# Mutating a nanobody against a putative transcriptional regulator

The target is a putative transcriptional regulator from Betaproteobacteria, possibly a single domain of it: MIRLRLTELLADESFRRGRRVELLEVAQATGIHRTTLSKMVNVRGYNATLANVDALCKFFRCGVGDIATYVRDEDVPAAAGDVRSAPEQP

The starting nanobody, numbered sequentially along its chain: DVQLVESGGGVVQPGGSLRLSCVASGYTEGIKPMGWYRQAPGKEREKVAHISSLGRTHYADSAKGRFTISRDESKNTVYLQMNSLRPEDTAAYYCRAIDILTLNFYWGQGTLVTVSS

Here is the predicted structure of the unmutated complex.
């Protein structure tokens, strides 16, 4: 799955600036709705638009690979009810 | 809460080496960016090196080629290997971290490095 690293980028920008940079500030700077940014943080596999990714690259002065990373499905914590459901019957 | 504890400081001759350690303890699950600052007497605190949340290393010009920052995530520890030490590296060295979940900043207490004959 594709994981969006917005929390990490916020922390790195906060580290660089020496102050907290929060989602509201990013929303104001990029024009992305705060609720969309919140979904990028909180919704696993959230389908962000390339326009959103472009705006974030400009704000954080980074590349797409810094914002989005591929995570193998076996390395992602399982969602509730996501179990192997096809056991062989005796 | 999060606590940072530095160690590894001491007195060393010019050209010598030291390895600093910073151990994070407490609620550390969100601690990702970590780094080292230093403050010489009468000077402002300045960045030396850090590891970003994305795992990239960054160095101040004064540290490039001589210092190496690294992390052992299983121990919540960041290291600063300091080689080819000079008298101007004499300072208190401080660990800094930020929690990606709260955006709270943390400082350690510092460890003293003295480079002198």
């Amino acid at each position: 799955m594709i994981r969006l690293r917005l929390t990490e980028l916020l922390a790195d920008e906060s580290f660089r600036r020496g102050r907290r940079v929060e989602l509201l500030e990013v929303a104001q700077a990029t024009g992305i709705h705060r609720t969309t940014l919140s979904k990028m943080v909180n919704v696993r596999g959230y389908n962000a638009t390339l326009a959103n990714v472009d705006a974030l690259c400009k704000f954080f002065r980074c590349g797409v690979g810094d914002i989005a990373t591929y995570v193998r499905d076996e390395d992602v914590p399982a969602a509730a009810g996501d179990v192997r459901s096809a056991p062989e019957q005796p | 809460d999060v606590q940072l504890v530095e160690s590894g400081g001491g007195v060393v001759q010019p050209g010598g080496s030291l390895r600093l350690s910073c151990v994070a303890s407490g609620y550390t699950e969100g601690i990702k960016p970590m780094g080292w600052y230093r403050q010489a007497p009468g000077k402002e605190r300045e960045k030396v090196a850090h590891i970003s949340s994305l795992g990239r290393t960054h160095y101040a010009d004064s540290a490039k080629g001589r210092f190496t920052i690294s992390r052992d995530e299983s121990k919540n520890t960041v290291y600063l290997q300091m080689n080819s030490l000079r008298p101007e590296d004499t300072a208190a060295y401080y660990c800094r971290a930020i929690d990606i979940l709260t955006l709270n900043f943390y400082w350690g207490q510092g460890t003293l490095v003295t480079v002198s004959s």

All structures and outcomes here were predicted by computation, with effects judged at the binding interface, and none was measured.

## The three binding loops

Round 1 combined p.Pro33Ala in the nanobody's CDR1 with p.Thr102Pro in CDR3. Pro33 had rested against the target's Ala11 and Phe15, while Thr102 hydrogen-bonded through its backbone to target Arg20. The modelled interaction got much weaker, and no reliable bound arrangement emerged. Alanine offers less nonpolar surface, and proline restricts the backbone and lacks its NH, so either mutation could have been responsible.

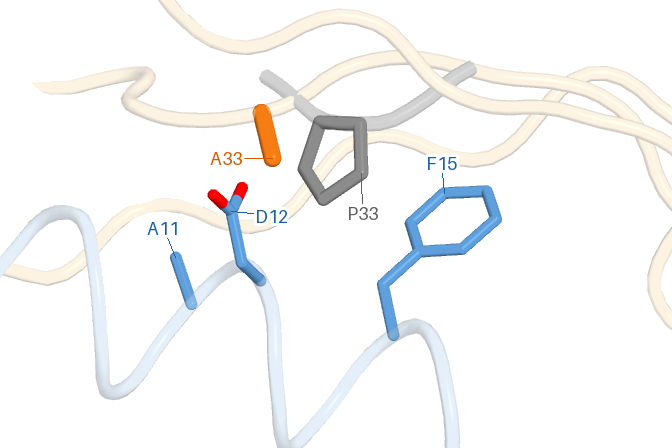
Position 33 in p.Pro33Ala near target Ala11, Asp12 and Phe15, with the old side chain gray, the new one orange and target residues blue. These views use one predicted model apiece and draw its polar contacts as dashes; the text follows the consensus of the predictions, so the two can differ.

In round 2, p.Phe105Val replaced a CDR3 ring that lay across the target's Ser14, Gly18 and Arg19. This was predicted to diminish binding, and the nanobody's placement became uncertain. Valine was probably too short to cover this spot, where a target helix gives way to a loop.

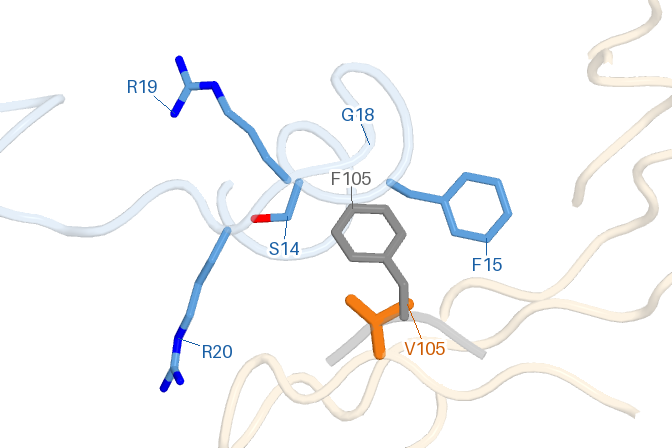
The p.Phe105Val site with target Ser14, Phe15, Gly18, Arg19 and Arg20.

Round 3 introduced p.Arg56Pro in CDR2, where the arginine formed a salt bridge with target Asp66. The modelled interaction got weaker, with no dependable docking position. Proline cannot pair with a carboxylate, and it may also have distorted the loop.

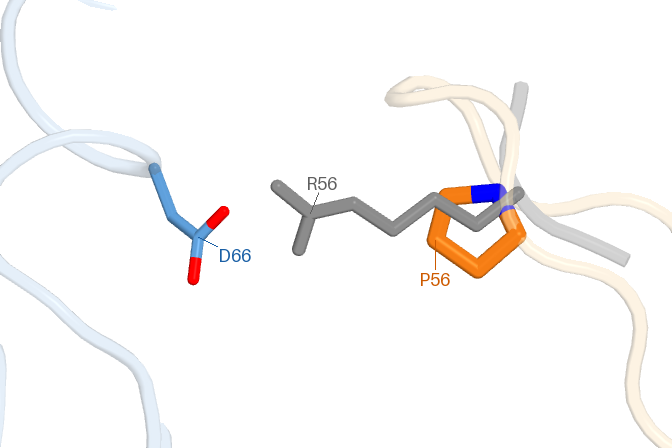
The p.Arg56Pro site and target Asp66.

Round 4 tested p.Leu103Asn, at a CDR3 leucine touching target Leu10, Ala11 and Arg20. Predicted binding stayed about level, and the baseline (the best design so far) kept its leucine. Asparagine gave up Leu10 and Ala11 but hydrogen-bonded to Arg20, while the nanobody's Phe105 lost touch with Gly18. The polar gains may have offset the lost packing.

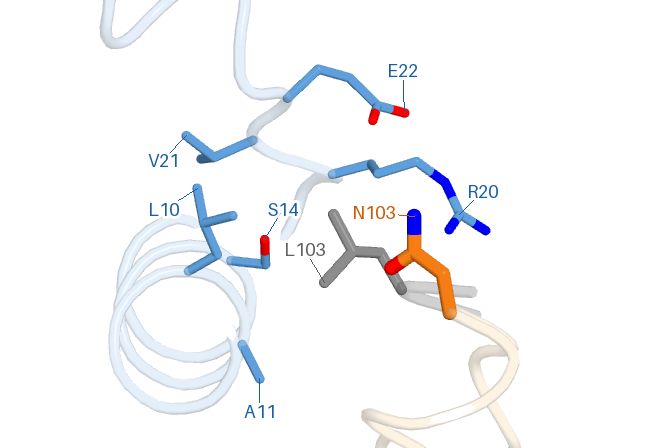
Around p.Leu103Asn, target Leu10, Ala11, Ser14 and Arg20 to Glu22.

Round 5 brought p.His58Tyr to a CDR2 position with no persistent contact with the target. The modelled interaction got stronger, and Tyr58 joined the baseline. The tyrosine made no lasting contact either, so the contacts did not explain the gain.

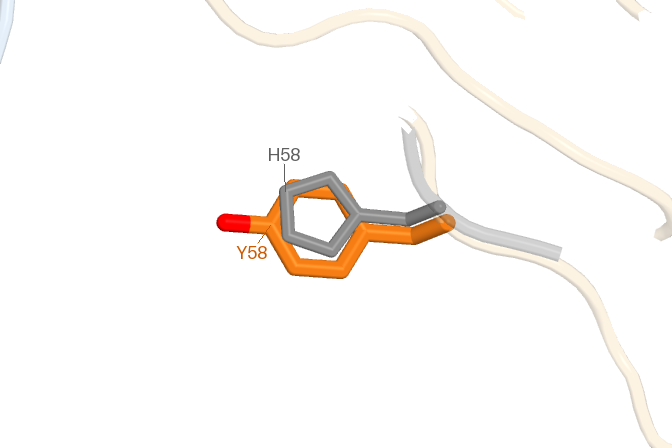
The p.His58Tyr site, with no target residue close enough to draw.

## The target's helix and adjoining loop

Round 6 paired p.Pro33Ala with p.Ile98Val in CDR3. Both original residues touched the target's Ala11 and Phe15, and Ile98 also reached Ser14. The pair was predicted to diminish binding sharply, leaving no trustworthy model of the complex. Trimming two side chains over the same nonpolar patch plausibly loosened the fit. Ala33 had now appeared in two large losses, though never alone.

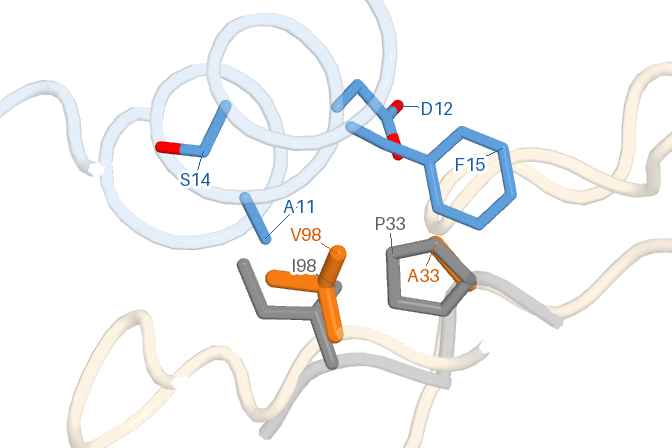
The p.Pro33Ala and p.Ile98Val sites beside target Ala11, Asp12, Ser14 and Phe15.

Round 7 made p.Phe105Asp, where the baseline's ring covered target Ser14, Gly18, Arg19 and Arg20. The modelled interaction got weaker. Aspartate only grazed Arg20, and the nanobody's Ile100 and Leu103 lost Ala11 and Arg20, respectively. Its Tyr37 and Arg96 gained hydrogen bonds to the target backbone, but these apparently could not replace the ring's broad coverage.

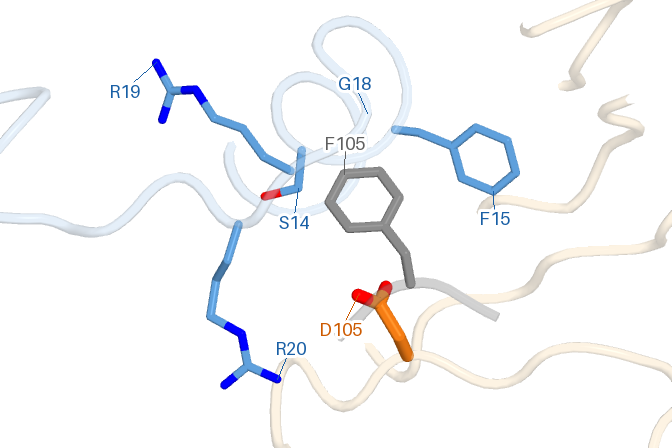
Target Ser14, Phe15 and Gly18 to Arg20 around p.Phe105Asp.

In round 8, p.Leu103Arg changed a leucine that touched target Leu10, Ala11 and Arg20 and made a backbone hydrogen bond to Arg20. The mutation was predicted to diminish binding. Arginine kept that bond and added a salt bridge to target Glu22, but the nonpolar contacts disappeared. A surface ion pair competes with water and may have been worth less than the packing.

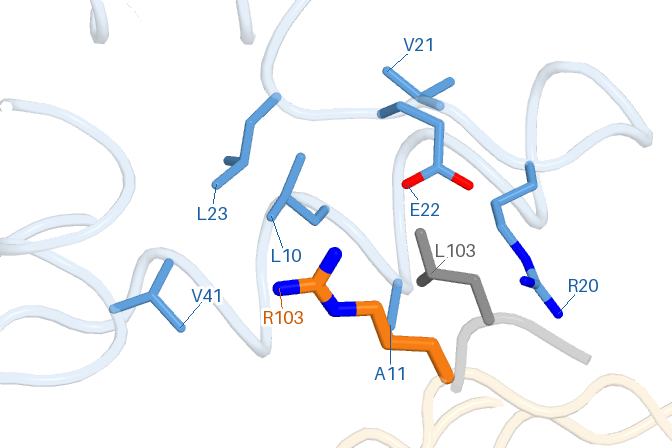
The p.Leu103Arg site among target residues including Leu10, Ala11, Arg20 and Glu22.

## CDR3 and CDR2 around target Phe15 and Asp12

Round 9 joined p.Arg96Leu to p.Phe105Tyr, both in CDR3. Arg96 had leaned on target Phe15, and Phe105 on Ser14 and Gly18 to Arg20. Together they made the modelled interaction weaker. Leucine kept Phe15, while tyrosine kept the ring's contacts and hydrogen-bonded to the backbone of Ser14, Arg19 and Arg20. The nanobody's Tyr37, Lys47 and Ser53 also gained contacts, though Leu103 lost Arg20. This richer network did not explain the decline, and neither mutation could be singled out.

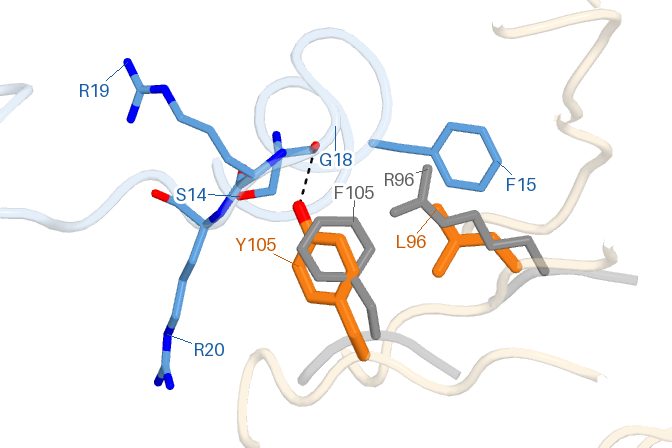
The p.Arg96Leu and p.Phe105Tyr sites with target Ser14, Phe15 and Gly18 to Arg20.

Round 10 changed the arginine beside target Phe15 on its own, with p.Arg96Asn. This was predicted to diminish binding. Asparagine still touched Phe15, but Tyr37 in the nanobody's framework no longer did. A short polar side chain probably made a poorer neighbor for the ring than arginine's long hydrocarbon stem.

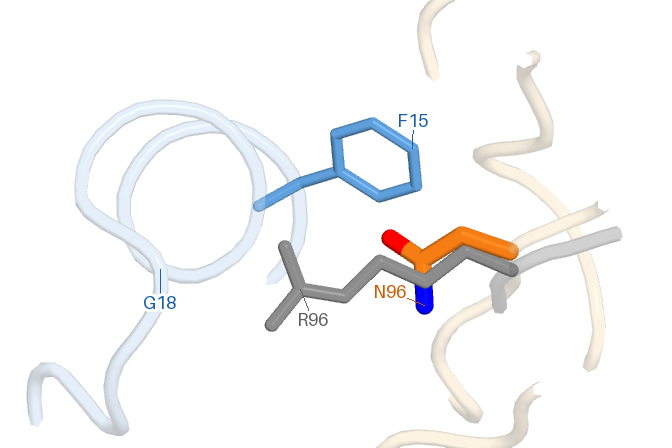
The p.Arg96Asn site near target Phe15 and Gly18.

Round 11 removed that same Phe15-facing side chain altogether through p.Arg96Gly. The modelled interaction got weaker. Glycine scarcely reached Phe15, although the nanobody's Tyr37 gained a hydrogen bond to that residue's backbone. Position 96 seemed to need some bulk against the ring.

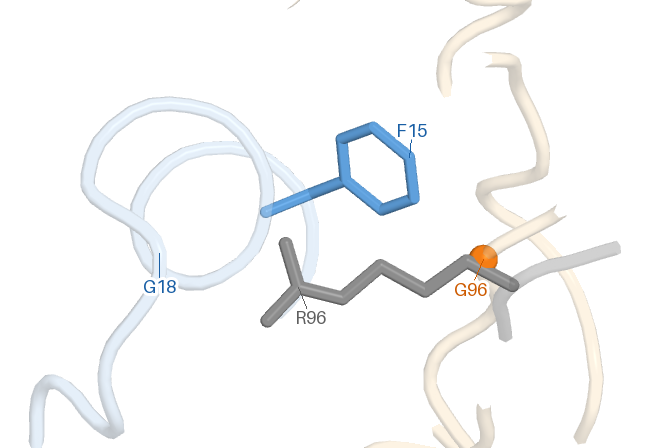
Target Phe15 and Gly18 beside p.Arg96Gly.

Round 12 combined p.Ser53Ala in CDR2 with p.Arg96Ile. Ser53 had touched target Glu8 and hydrogen-bonded to Asp12 through both backbone and side chain, while Arg96 met Phe15. The combination was predicted to boost binding, and both mutations entered the baseline. Ala53 retained Glu8 and the backbone bond to Asp12, so the serine hydroxyl looked dispensable. Ile96 kept Phe15 and may have suited its nonpolar ring, but the credit could not be divided, and leucine there had been part of a weaker pair.

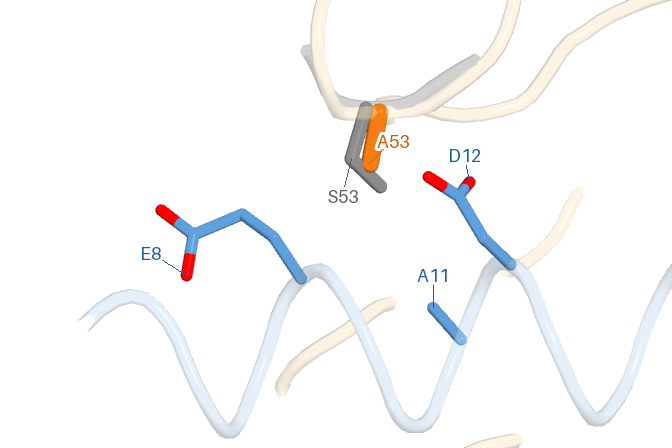
The p.Ser53Ala site with target Glu8, Ala11 and Asp12.

## Positions 52, 97 and 105

Round 13 tested p.Ser52Asn with p.Phe105Thr. Ser52, in CDR2, only brushed target Asp12, whereas Phe105 now spanned Ser14, Phe15 and Gly18 to Arg20. The modelled interaction got far weaker, and the complex could not be placed with confidence. Losing the ring was a likely cause given the earlier rounds, although the larger residue at 52 may have contributed.

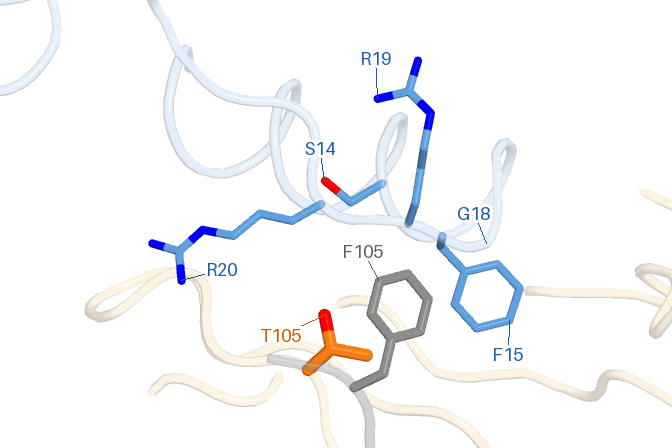
The p.Phe105Thr site facing target Ser14, Phe15 and Gly18 to Arg20.

In round 14, p.Phe105Glu alone replaced the ring spanning those same target residues. It was predicted to diminish binding severely. Glutamate held no lasting contact, even with the target's Arg19 and Arg20 nearby. As with aspartate, a complementary charge seemed a poor substitute for a flat nonpolar surface.

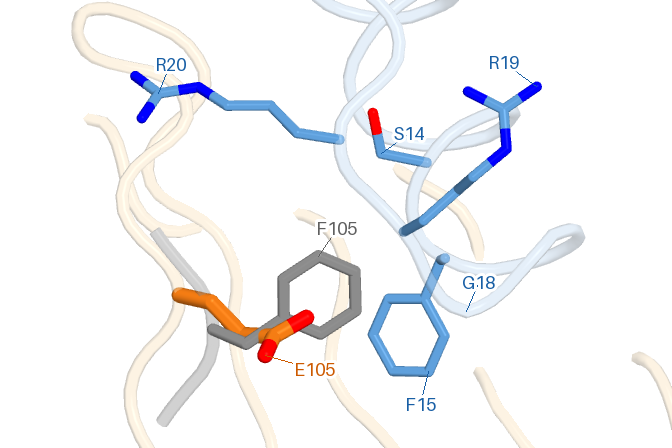
Target Ser14, Phe15 and Gly18 to Arg20 around p.Phe105Glu.

Round 15 made p.Ala97Gly at a CDR3 residue that did not consistently touch the target. The modelled interaction got stronger, and Gly97 was carried forward. Glycine made no stable contact itself, but the nanobody's Leu54 gained a backbone hydrogen bond to target Asp12, while Ile100 lost Ala11. Extra backbone freedom may have let the nanobody settle differently against the helix.

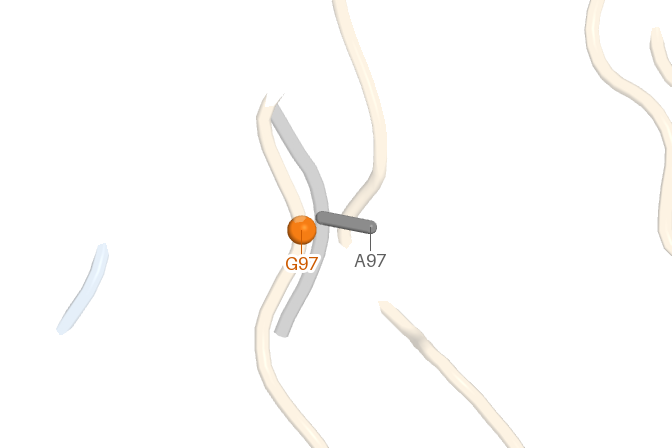
The p.Ala97Gly site, with no target residue near enough to show.

## CDR3 along target Leu10 to Glu22

Round 16 coupled p.Ile98Val with p.Phe105Val. Both old residues touched target Ser14 and Phe15, and Phe105 extended to Gly18 and Arg19. The pair was predicted to diminish binding. Val98 kept its contacts and added Ala11, but Val105 lost Phe15. The nanobody's Tyr37 gained hydrogen bonds to the target backbone, while Leu54 lost its Asp12 bond and its contact with Asp66. The smaller residues may have shifted the nanobody at CDR2's expense.

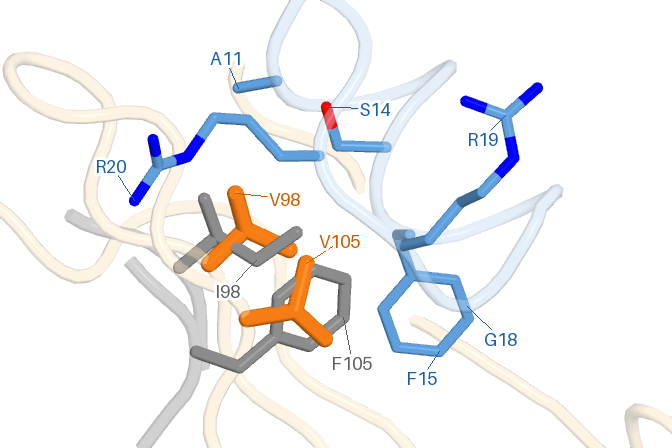
The p.Ile98Val and p.Phe105Val sites with target Ala11, Ser14, Phe15 and Gly18 to Arg20.

Round 17 introduced p.Leu103Met and p.Asn104Phe. Leu103 had contacted target Leu10, Ala11, Arg20 and Glu22, and Asn104 hydrogen-bonded to Arg20. The modelled interaction got much weaker. Methionine kept all but Glu22, whereas Phe104 found no consistent partner. Elsewhere, Leu54 lost target Glu8 and Asp12, and Phe105 lost Phe15. The missing Arg20 bond was a plausible contributor, though neither mutation was tested separately.

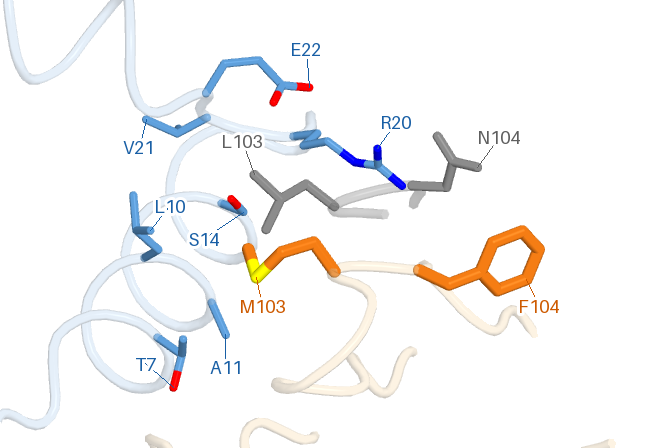
The p.Leu103Met and p.Asn104Phe sites among target residues including Leu10, Ala11, Arg20 and Glu22.

Round 18 repeated p.Leu103Asn on the updated baseline, where leucine touched target Leu10, Ala11, Arg20 and Glu22. It was predicted to diminish binding. Asparagine stayed against Arg20 and hydrogen-bonded to Ser14 and the Val21 backbone, but the other contacts vanished. Leu54 also lost its Asp12 bond, and Phe105 traded Phe15 for Arg20. A swap that was neutral in round 4 apparently cost more once there were additional contacts to disturb.

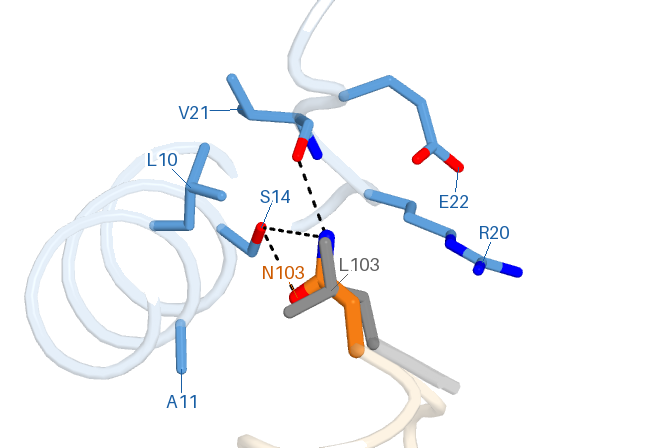
Target Leu10, Ala11, Ser14 and Arg20 to Glu22 around p.Leu103Asn.

## The whole interface

The best design came from round 15 and carried p.Ser53Ala, p.His58Tyr, p.Arg96Ile and p.Ala97Gly. Its interface was confidently modelled, and the predicted interaction was far stronger than at the start.

Its sequence: DVQLVESGGGVVQPGGSLRLSCVASGYTEGIKPMGWYRQAPGKEREKVAHISALGRTYYADSAKGRFTISRDESKNTVYLQMNSLRPEDTAAYYCIGIDILTLNFYWGQGTLVTVSS

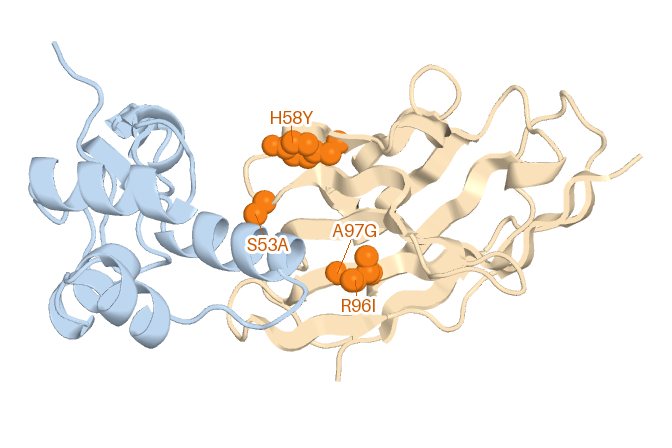
The final complex, with the target pale blue, the nanobody pale orange and side chains that differ from the start as orange spheres.

The predictions favored nonpolar coverage of the target's helix, especially Phe15, which was surrounded by the nanobody's Pro33, Tyr37, His50, Ile96, Ile98 and Phe105. Phenylalanine at 105 outperformed every design that replaced it. Leucine suited 103, beside target Leu10 and Ala11, and Ile100 covered Thr7 and Glu8.

The favored polar contacts lay around that patch: Arg56 paired with target Asp66, Asn104 bonded to Arg20, and the backbones of Ala53 and Leu54 met Asp12. Tyr58 and Gly97 improved predicted binding without steadily touching the target.

The models argued against small or acidic residues at 105, arginine at 103, asparagine or glycine at 96, and proline at 56. Shrinking Pro33 or Ile98, or replacing Thr102 or Asn104, also looked risky, though only on evidence from paired mutations. Above all, the predictions favored keeping close nonpolar packing over trading it for new hydrogen bonds or salt bridges.